# Mutating a minibinder against an ASCH domain protein

The target was an ASCH domain-containing protein from Actinomycetes.

Target sequence: MWEGYEPLVRGGVKLQTIRVDDPFVPGPVVIFFEMSSGEVVEIPAVVTAVVSMRRDELTEEIARKDGFASLAEVQAALSRHYPGLSEQARVEVVSYRLAS

Starting binder, 82 residues: MEEFTLEQLKKIKEAFQLIIKEADSPKEAKEFAENNLRPYFGEAVNSILRALDHMDKEEFEFAFTRMRNMVAVAIEEAEAAQ

Predicted complex (target, then binder):
């Protein structure tokens, strides 16, 4: 996860992530941040939901919750992060909360 | 760090908006983040400061806009729960 999101994850603001080929199941996990310093920051969390869908089935609501202005922005971000990803490829919308 | 209160979220959103609107360089963005976000993020603000060393203006405007939008959603949800 991008290191700039660390304070939003710790503060309970960023509670969703869209993943490709990185399957999660509900239950305890550790969110990893690989810092530009080379340090690894670990945040204990609990996956509360995993919703699998095609890339072309992503919605404006999912995009808004992940901070994008539009569905088009999330699709552009996916193409940058996963060059050549098919519109029919499966993606996972992973919801989590911090472990107390 | 615990979850932010509604009032803290509003101040954090204002700080992100300030950076988006007023910072003309990564150096200015770091100064604004230090002054306006550290009171809420504590040491975790350092992750933003380090990330800015690797970004140009277009990149950090996009990133801060996305973070502001996430905070805006959190504010809406907190207000709806009242």
């Amino acid at each position: 996860m991008w290191e700039g999101y660390e304070p939003l994850v710790r503060g309970g603001v960023k509670l969703q992530t869209i993943r490709v080929d990185d399957p999660f199941v509900p239950g305890p996990v550790v969110i990893f941040f690989e810092m530009s310093s080379g340090e690894v920051v670990e945040i204990p969390a609990v996956v509360t939901a995993v919703v699998s869908m095609r890339r072309d089935e992503l919605t404006e609501e999912i995009a808004r919750k992940d901070g994008f202005a539009s569905l088009a922005e999330v699709q552009a971000a996916l193409s940058r992060h996963y060059p050549g990803l098919s519109e029919q490829a499966r993606v996972e919308v992973v919801s989590y909360r911090l472990a107390s | 760090m615990e979850e932010f209160t509604l009032e803290q979220l509003k101040k954090i959103k204002e700080a992100f908006q300030l950076i988006i609107k007023e910072a003309d360089s990564p150096k200015e963005a770091k100064e604004f983040a230090e002054n306006n976000l550290r009171p809420y993020f504590g040491e975790a603000v350092n992750s933003i400061l380090r990330a800015l060393d690797h970004m140009d203006k277009e990149e950090f405007e996009f990133a801060f806009t996305r973070m502001r939008n996430m905070v805006a959603v959190a504010i809406e949800e907190a207000e709806a729960a009242q």

The target's site comprised mainly two stretches, Trp2 to Lys14 and Glu61 to Ala69, which mix hydrophobic and charged residues. All structures and outcomes here were computed from models of the interface, and none was measured. Each variant carried two binder mutations and was compared with the parent, the best design up to that point.

## F4L and H54K

Binder Phe4, in the N-terminal loop, touched target Gly11 and Val13, while His54 in helix 3 met target Ser36. The pair was predicted to be neutral, so the parent stayed. Leu4 lost target Val13 and Lys54 only grazed target Ser36, suggesting that neither contact was critical.

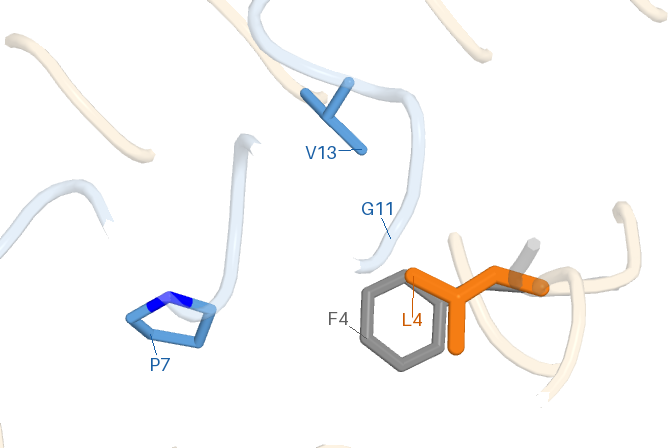
F4L beside target Pro7, Gly11 and Val13, with the old side chain gray, the new one orange and target residues blue. Dashes in these pictures mark polar contacts in a single prediction; the text counts only contacts that most of the models share.

## E3R and F4L

Binder Glu3, which brushed target Gly11 and Gly12, was mutated alongside Phe4. Predicted affinity was essentially unchanged, and neither mutation was kept. Arg3 found no lasting partner, which may explain why reversing the charge mattered little.

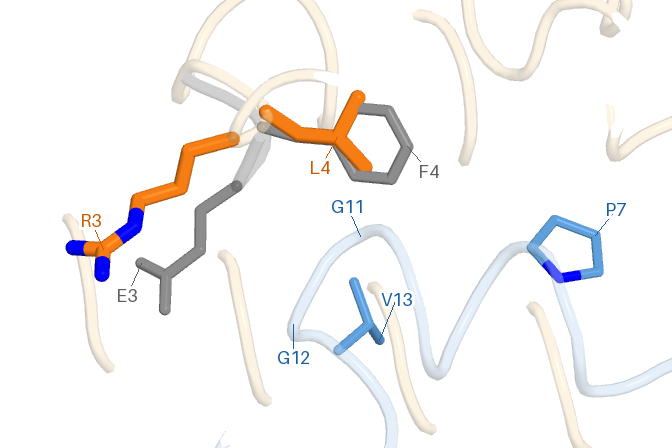
E3R and F4L near target Gly11, Gly12 and Val13.

## A44Y and V73Y

Ala44 in binder helix 3 touched target Pro7, and Val73 in helix 4 touched target Arg64. This variant was a far better predicted binder and became the parent. Tyr44 spread across target Glu6, Pro7 and Arg10. Tyr73 lay against target Glu61, Arg64 and Lys65, hydrogen-bonding to the glutamate. Tyrosine probably suited these surfaces because its ring can cover the aliphatic stems of charged residues, although the two contributions were not separated.

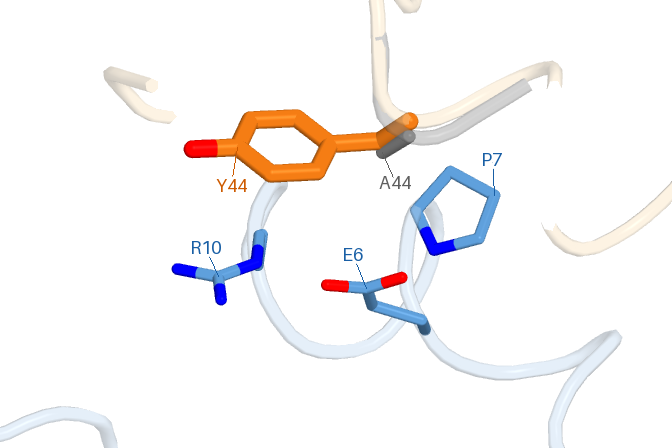
A44Y with target Glu6, Pro7 and Arg10.

## E3P and A51P

Binder Glu3 lay at the interface's edge, while Ala51 in helix 3 contacted target Trp2 and Glu3. Predicted affinity rose, and both prolines were carried forward. Pro51 kept the same partners and Pro3 remained peripheral. The contacts offered little explanation, though proline may have helped by restricting the backbone.

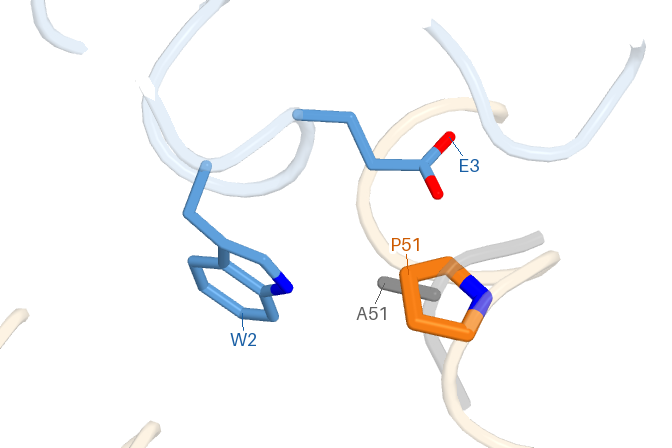
A51P beside target Trp2 and Glu3.

## F41V and M67V

Phe41 in binder helix 2 touched target Pro7, and Met67 in helix 4 reached target Trp2, Tyr5 and Leu8. The variant scored below the parent. Val41 kept its partner, but Val67 lost target Trp2, so valine may have been too short to fill this hydrophobic patch.

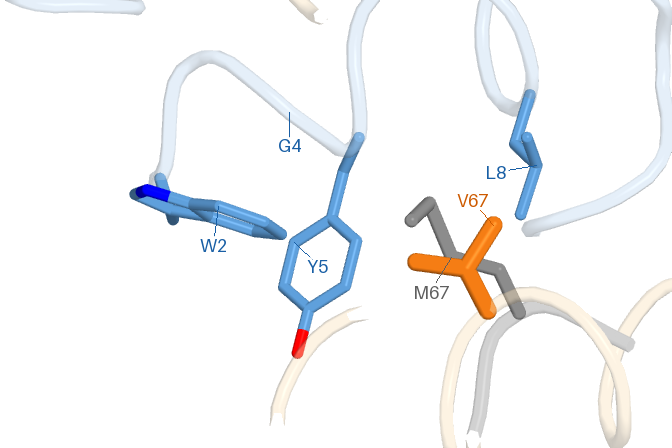
M67V among target Trp2, Tyr5 and Leu8.

## M67F and M70T

Binder Met67 was changed together with Met70, which lay a turn away against target Tyr5, Lys14 and Asp66. Predicted affinity fell sharply. Phe67 retained methionine's partners, whereas Thr70 exchanged target Tyr5 and Asp66 for Leu8 and Val13. Either threonine's short reach or crowding by the ring could have been responsible.

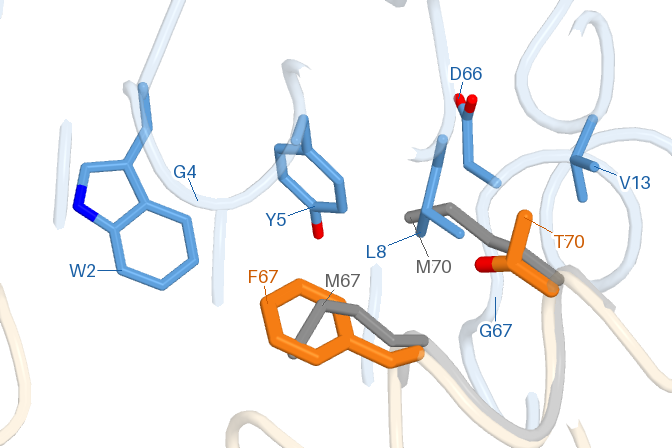
M67F and M70T with target Trp2, Tyr5, Leu8, Val13 and Asp66.

## N69K and E76Y

In binder helix 4, Asn69 hydrogen-bonded to the backbone of target Gly67, and Glu76 formed a salt bridge with target Arg64. The result was a much poorer predicted binder. Both interactions disappeared, as did the salt bridge from binder Arg66 to target Asp66. Lys69 rested on target Gly67 and Ala69, apparently a poor exchange for those polar bonds.

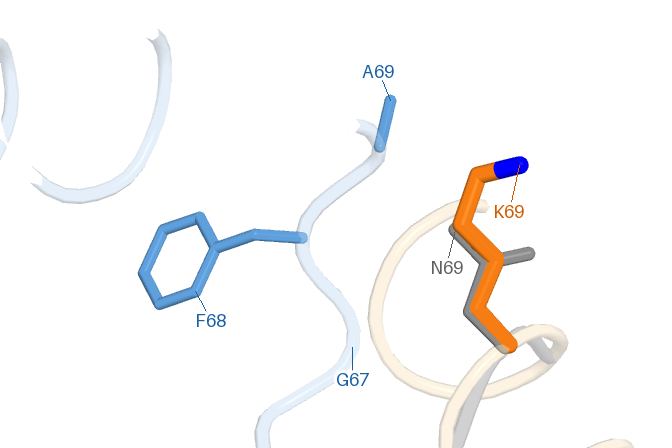
N69K beside target Gly67, Phe68 and Ala69.

## N69M and A74L

Binder Asn69, bonded to target Gly67, was replaced along with Ala74, which touched target Val13 from helix 4. The mutations were predicted to weaken binding. Met69 covered target Gly67 through Ala69 without the hydrogen bond, and Leu74 gained no partner. Added hydrophobic bulk seemingly could not replace that bond.

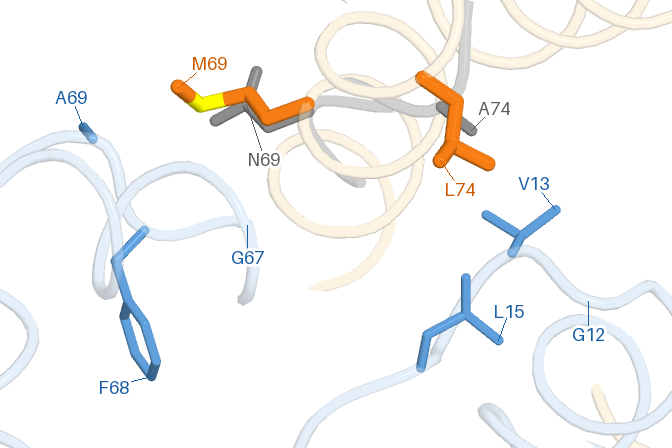
N69M and A74L near target Val13, Gly67, Phe68 and Ala69.

## S47Y and I48Y

In binder helix 3, Ser47 hydrogen-bonded to target Glu6, and Ile48 sat against target Gly4 and Pro7. This pair was predicted to be strongly deleterious. Tyr47 traded its bond for contact with target Met35, while Tyr48 reached target Trp2 and bonded to the Gly4 backbone. Binder Arg50 lost its salt bridge to target Glu3, suggesting that the large rings disturbed a close fit.

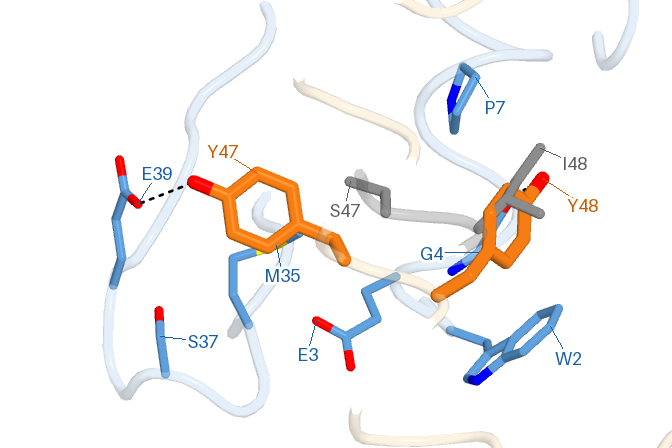
S47Y and I48Y with target Trp2, Gly4, Pro7 and Met35.

## R50S and M70I

Binder Arg50 paired with target Glu3 from helix 3, and Met70 contacted target Tyr5, Lys14 and Asp66. The variant scored far below the parent. Ser50 could not form the salt bridge, and Ile70 lost target Tyr5 despite gaining other neighbors. Lost charge pairing and a branched shape may both have contributed.

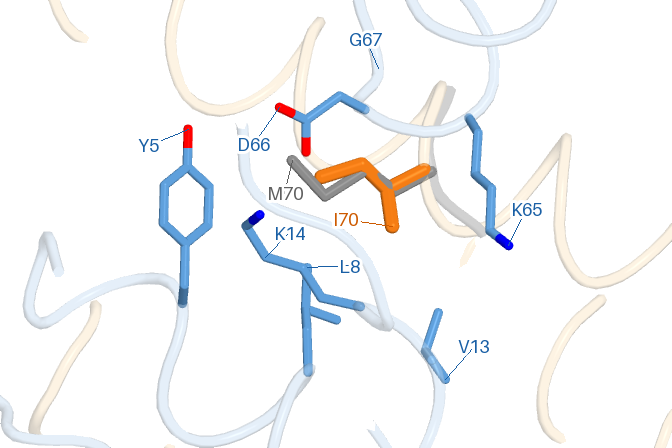
M70I among target Tyr5, Leu8, Val13, Lys14 and Asp66.

## Y44K and E76D

Binder Tyr44 covered target Glu6, Pro7 and Arg10, while Glu76 paired with target Arg64. Predicted affinity fell. Asp76 preserved its salt bridge. Lys44 gained one with target Glu6, but left Pro7 and approached the target's positive Arg10, which probably outweighed the gain.

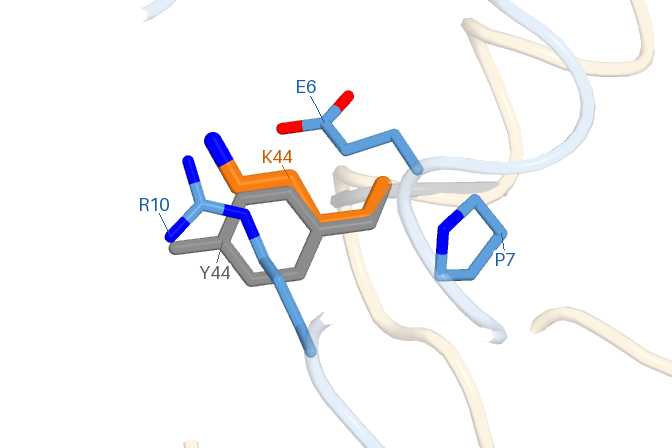
Y44K beside target Glu6, Pro7 and Arg10.

## P3H and M70H

Binder Pro3 skimmed target Arg10 through Gly12, and Met70 lay against target Tyr5, Lys14 and Asp66. Binding was predicted to weaken greatly. His3 stayed peripheral, while His70 bonded to the backbone of target Asp66 but lost Tyr5. Threonine and isoleucine had lost that contact too, pointing to a need for methionine's flexible reach.

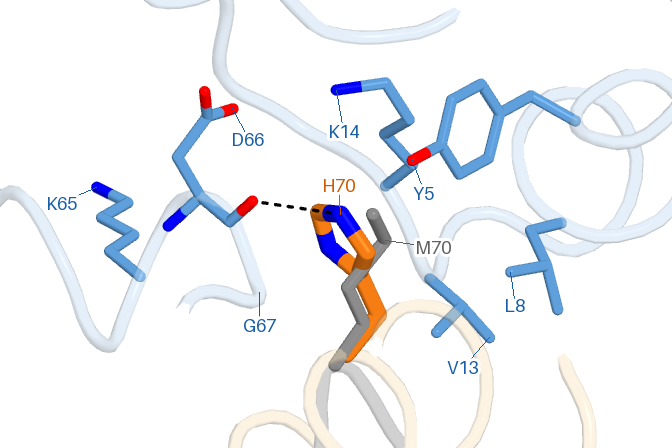
M70H with target Tyr5, Lys14, Asp66 and Gly67.

## P3N and F41L

Binder Pro3 made only glancing contacts, and Phe41 touched target Pro7. The variant scored level with the parent and was set aside. Asn3 settled against target Gly11 and Leu41 still met target Pro7, so an aromatic ring appeared unnecessary at position 41.

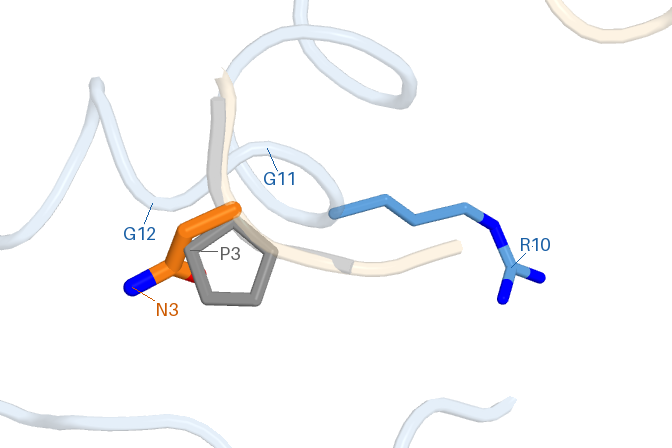
P3N near target Arg10, Gly11 and Gly12.

## S47A and P51V

Binder Ser47 bonded to target Glu6, and Pro51 rested on target Trp2 and Glu3. These mutations gave a poorer predicted binder. Ala47 touched target Glu3 but lacked the bonding hydroxyl, while Val51 added target Gly4. The cost could have come from losing the hydrogen bond, proline's rigidity, or both.

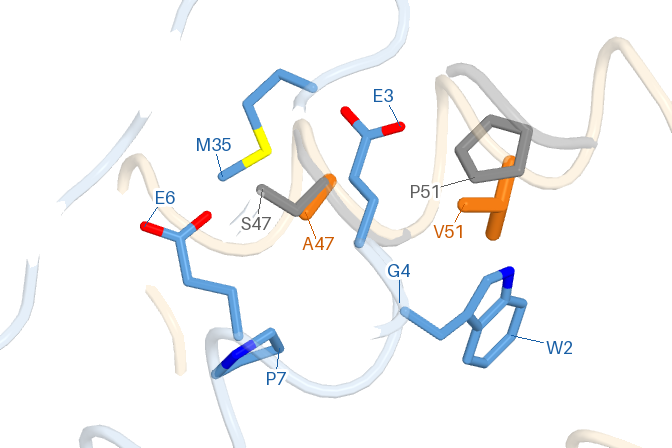
S47A and P51V with target Trp2, Glu3, Gly4 and Glu6.

## F16L and E76D

Phe16 in binder helix 1 touched target Leu8, and Glu76 paired with target Arg64. Predicted affinity held steady, and the parent was retained. Leu16 made no stable target contact, while Asp76 kept the salt bridge. This tolerance suggested that Y44K had caused the earlier decline when paired with E76D.

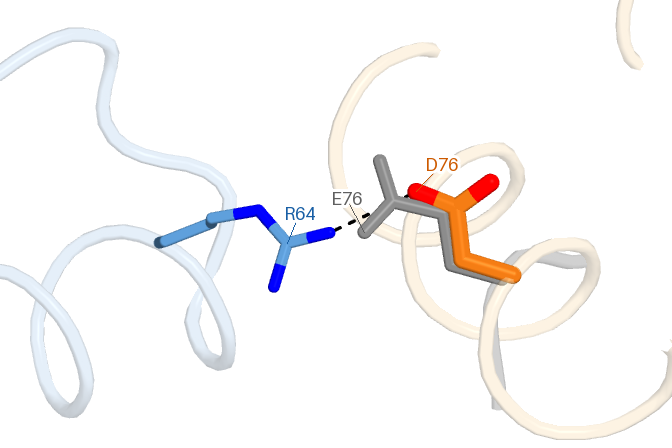
E76D beside target Arg64.

## M1L and A63G

The binder's terminal Met1 contacted target Pro7 and Arg10, and Ala63 in helix 4 touched target Trp2. The pair was predicted to be deleterious. Leu1 kept both partners, but Gly63 lost the tryptophan. Glycine, which also tends to destabilize helices, was the likelier cause.

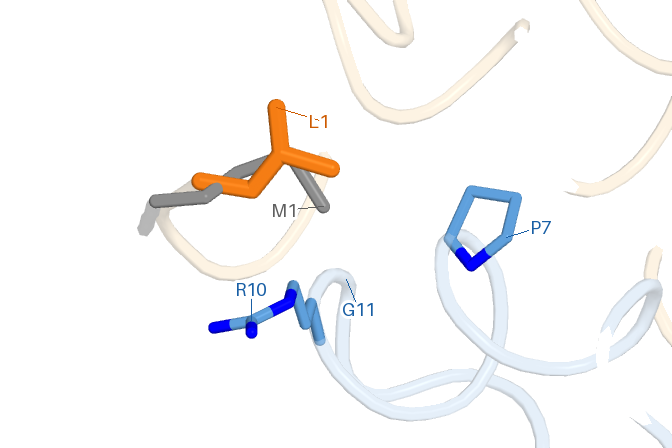
M1L near target Pro7, Arg10 and Gly11.

## F4P and A63P

Binder Phe4 touched target Gly11 and Val13, sharing a backbone hydrogen bond with the glycine, and Ala63 met target Trp2. The variant was predicted to strengthen binding and was kept. Pro4 retained only its packing against target Gly11, and Pro63 still met target Trp2. Binder Phe62, Arg66 and Met70 gained contact with target Phe68, Tyr5 and Leu8, respectively. Helix 4 may have seated more closely, though neither proline was tested alone.

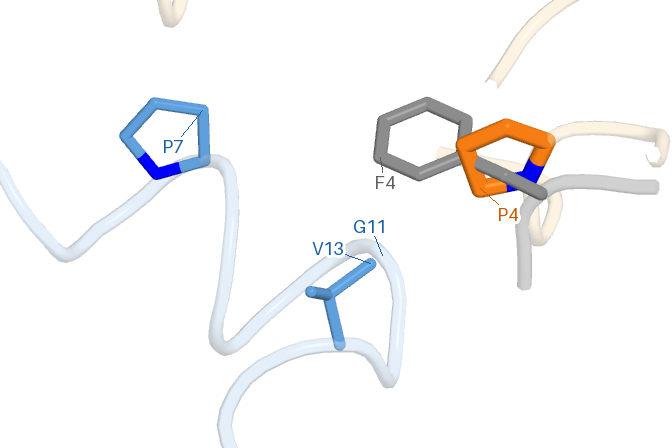
F4P beside target Pro7, Gly11 and Val13.

## E3P, F4P, A44Y, A51P, A63P and V73Y together

The best design carried these six mutations. It was a far better predicted binder than the start, with a confidently modelled interface.

Final sequence: MEPPTLEQLKKIKEAFQLIIKEADSPKEAKEFAENNLRPYFGEYVNSILRPLDHMDKEEFEFPFTRMRNMVAYAIEEAEAAQ

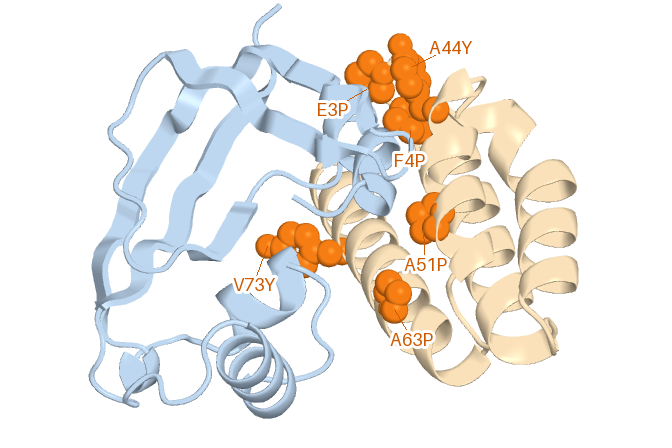
The final complex, with the target pale blue, the binder pale orange and the mutated side chains as orange spheres.

The predictions favored an interface carried by binder helices 3 and 4. At its center, flexible methionines at 67 and 70 together covered target Trp2, Tyr5 and Leu8, with compact prolines at 51 and 63 against target Trp2. On the flanks, tyrosines at 44 and 73 lay across partly charged surfaces. The favored designs also kept polar links from binder Ser47, Arg50, Arg66, Asn69 and an acidic residue at 76 to target Glu6, Glu3, Asp66, the Gly67 backbone and Arg64, respectively.

Binder positions 3, 4, 16 and 54 appeared more permissive. With the caution that every mutation came paired, the predictions argued against shortening or branching the central methionines, placing large rings at 47 and 48, introducing lysine at 44 or glycine at 63, and trading polar bonds for bulk.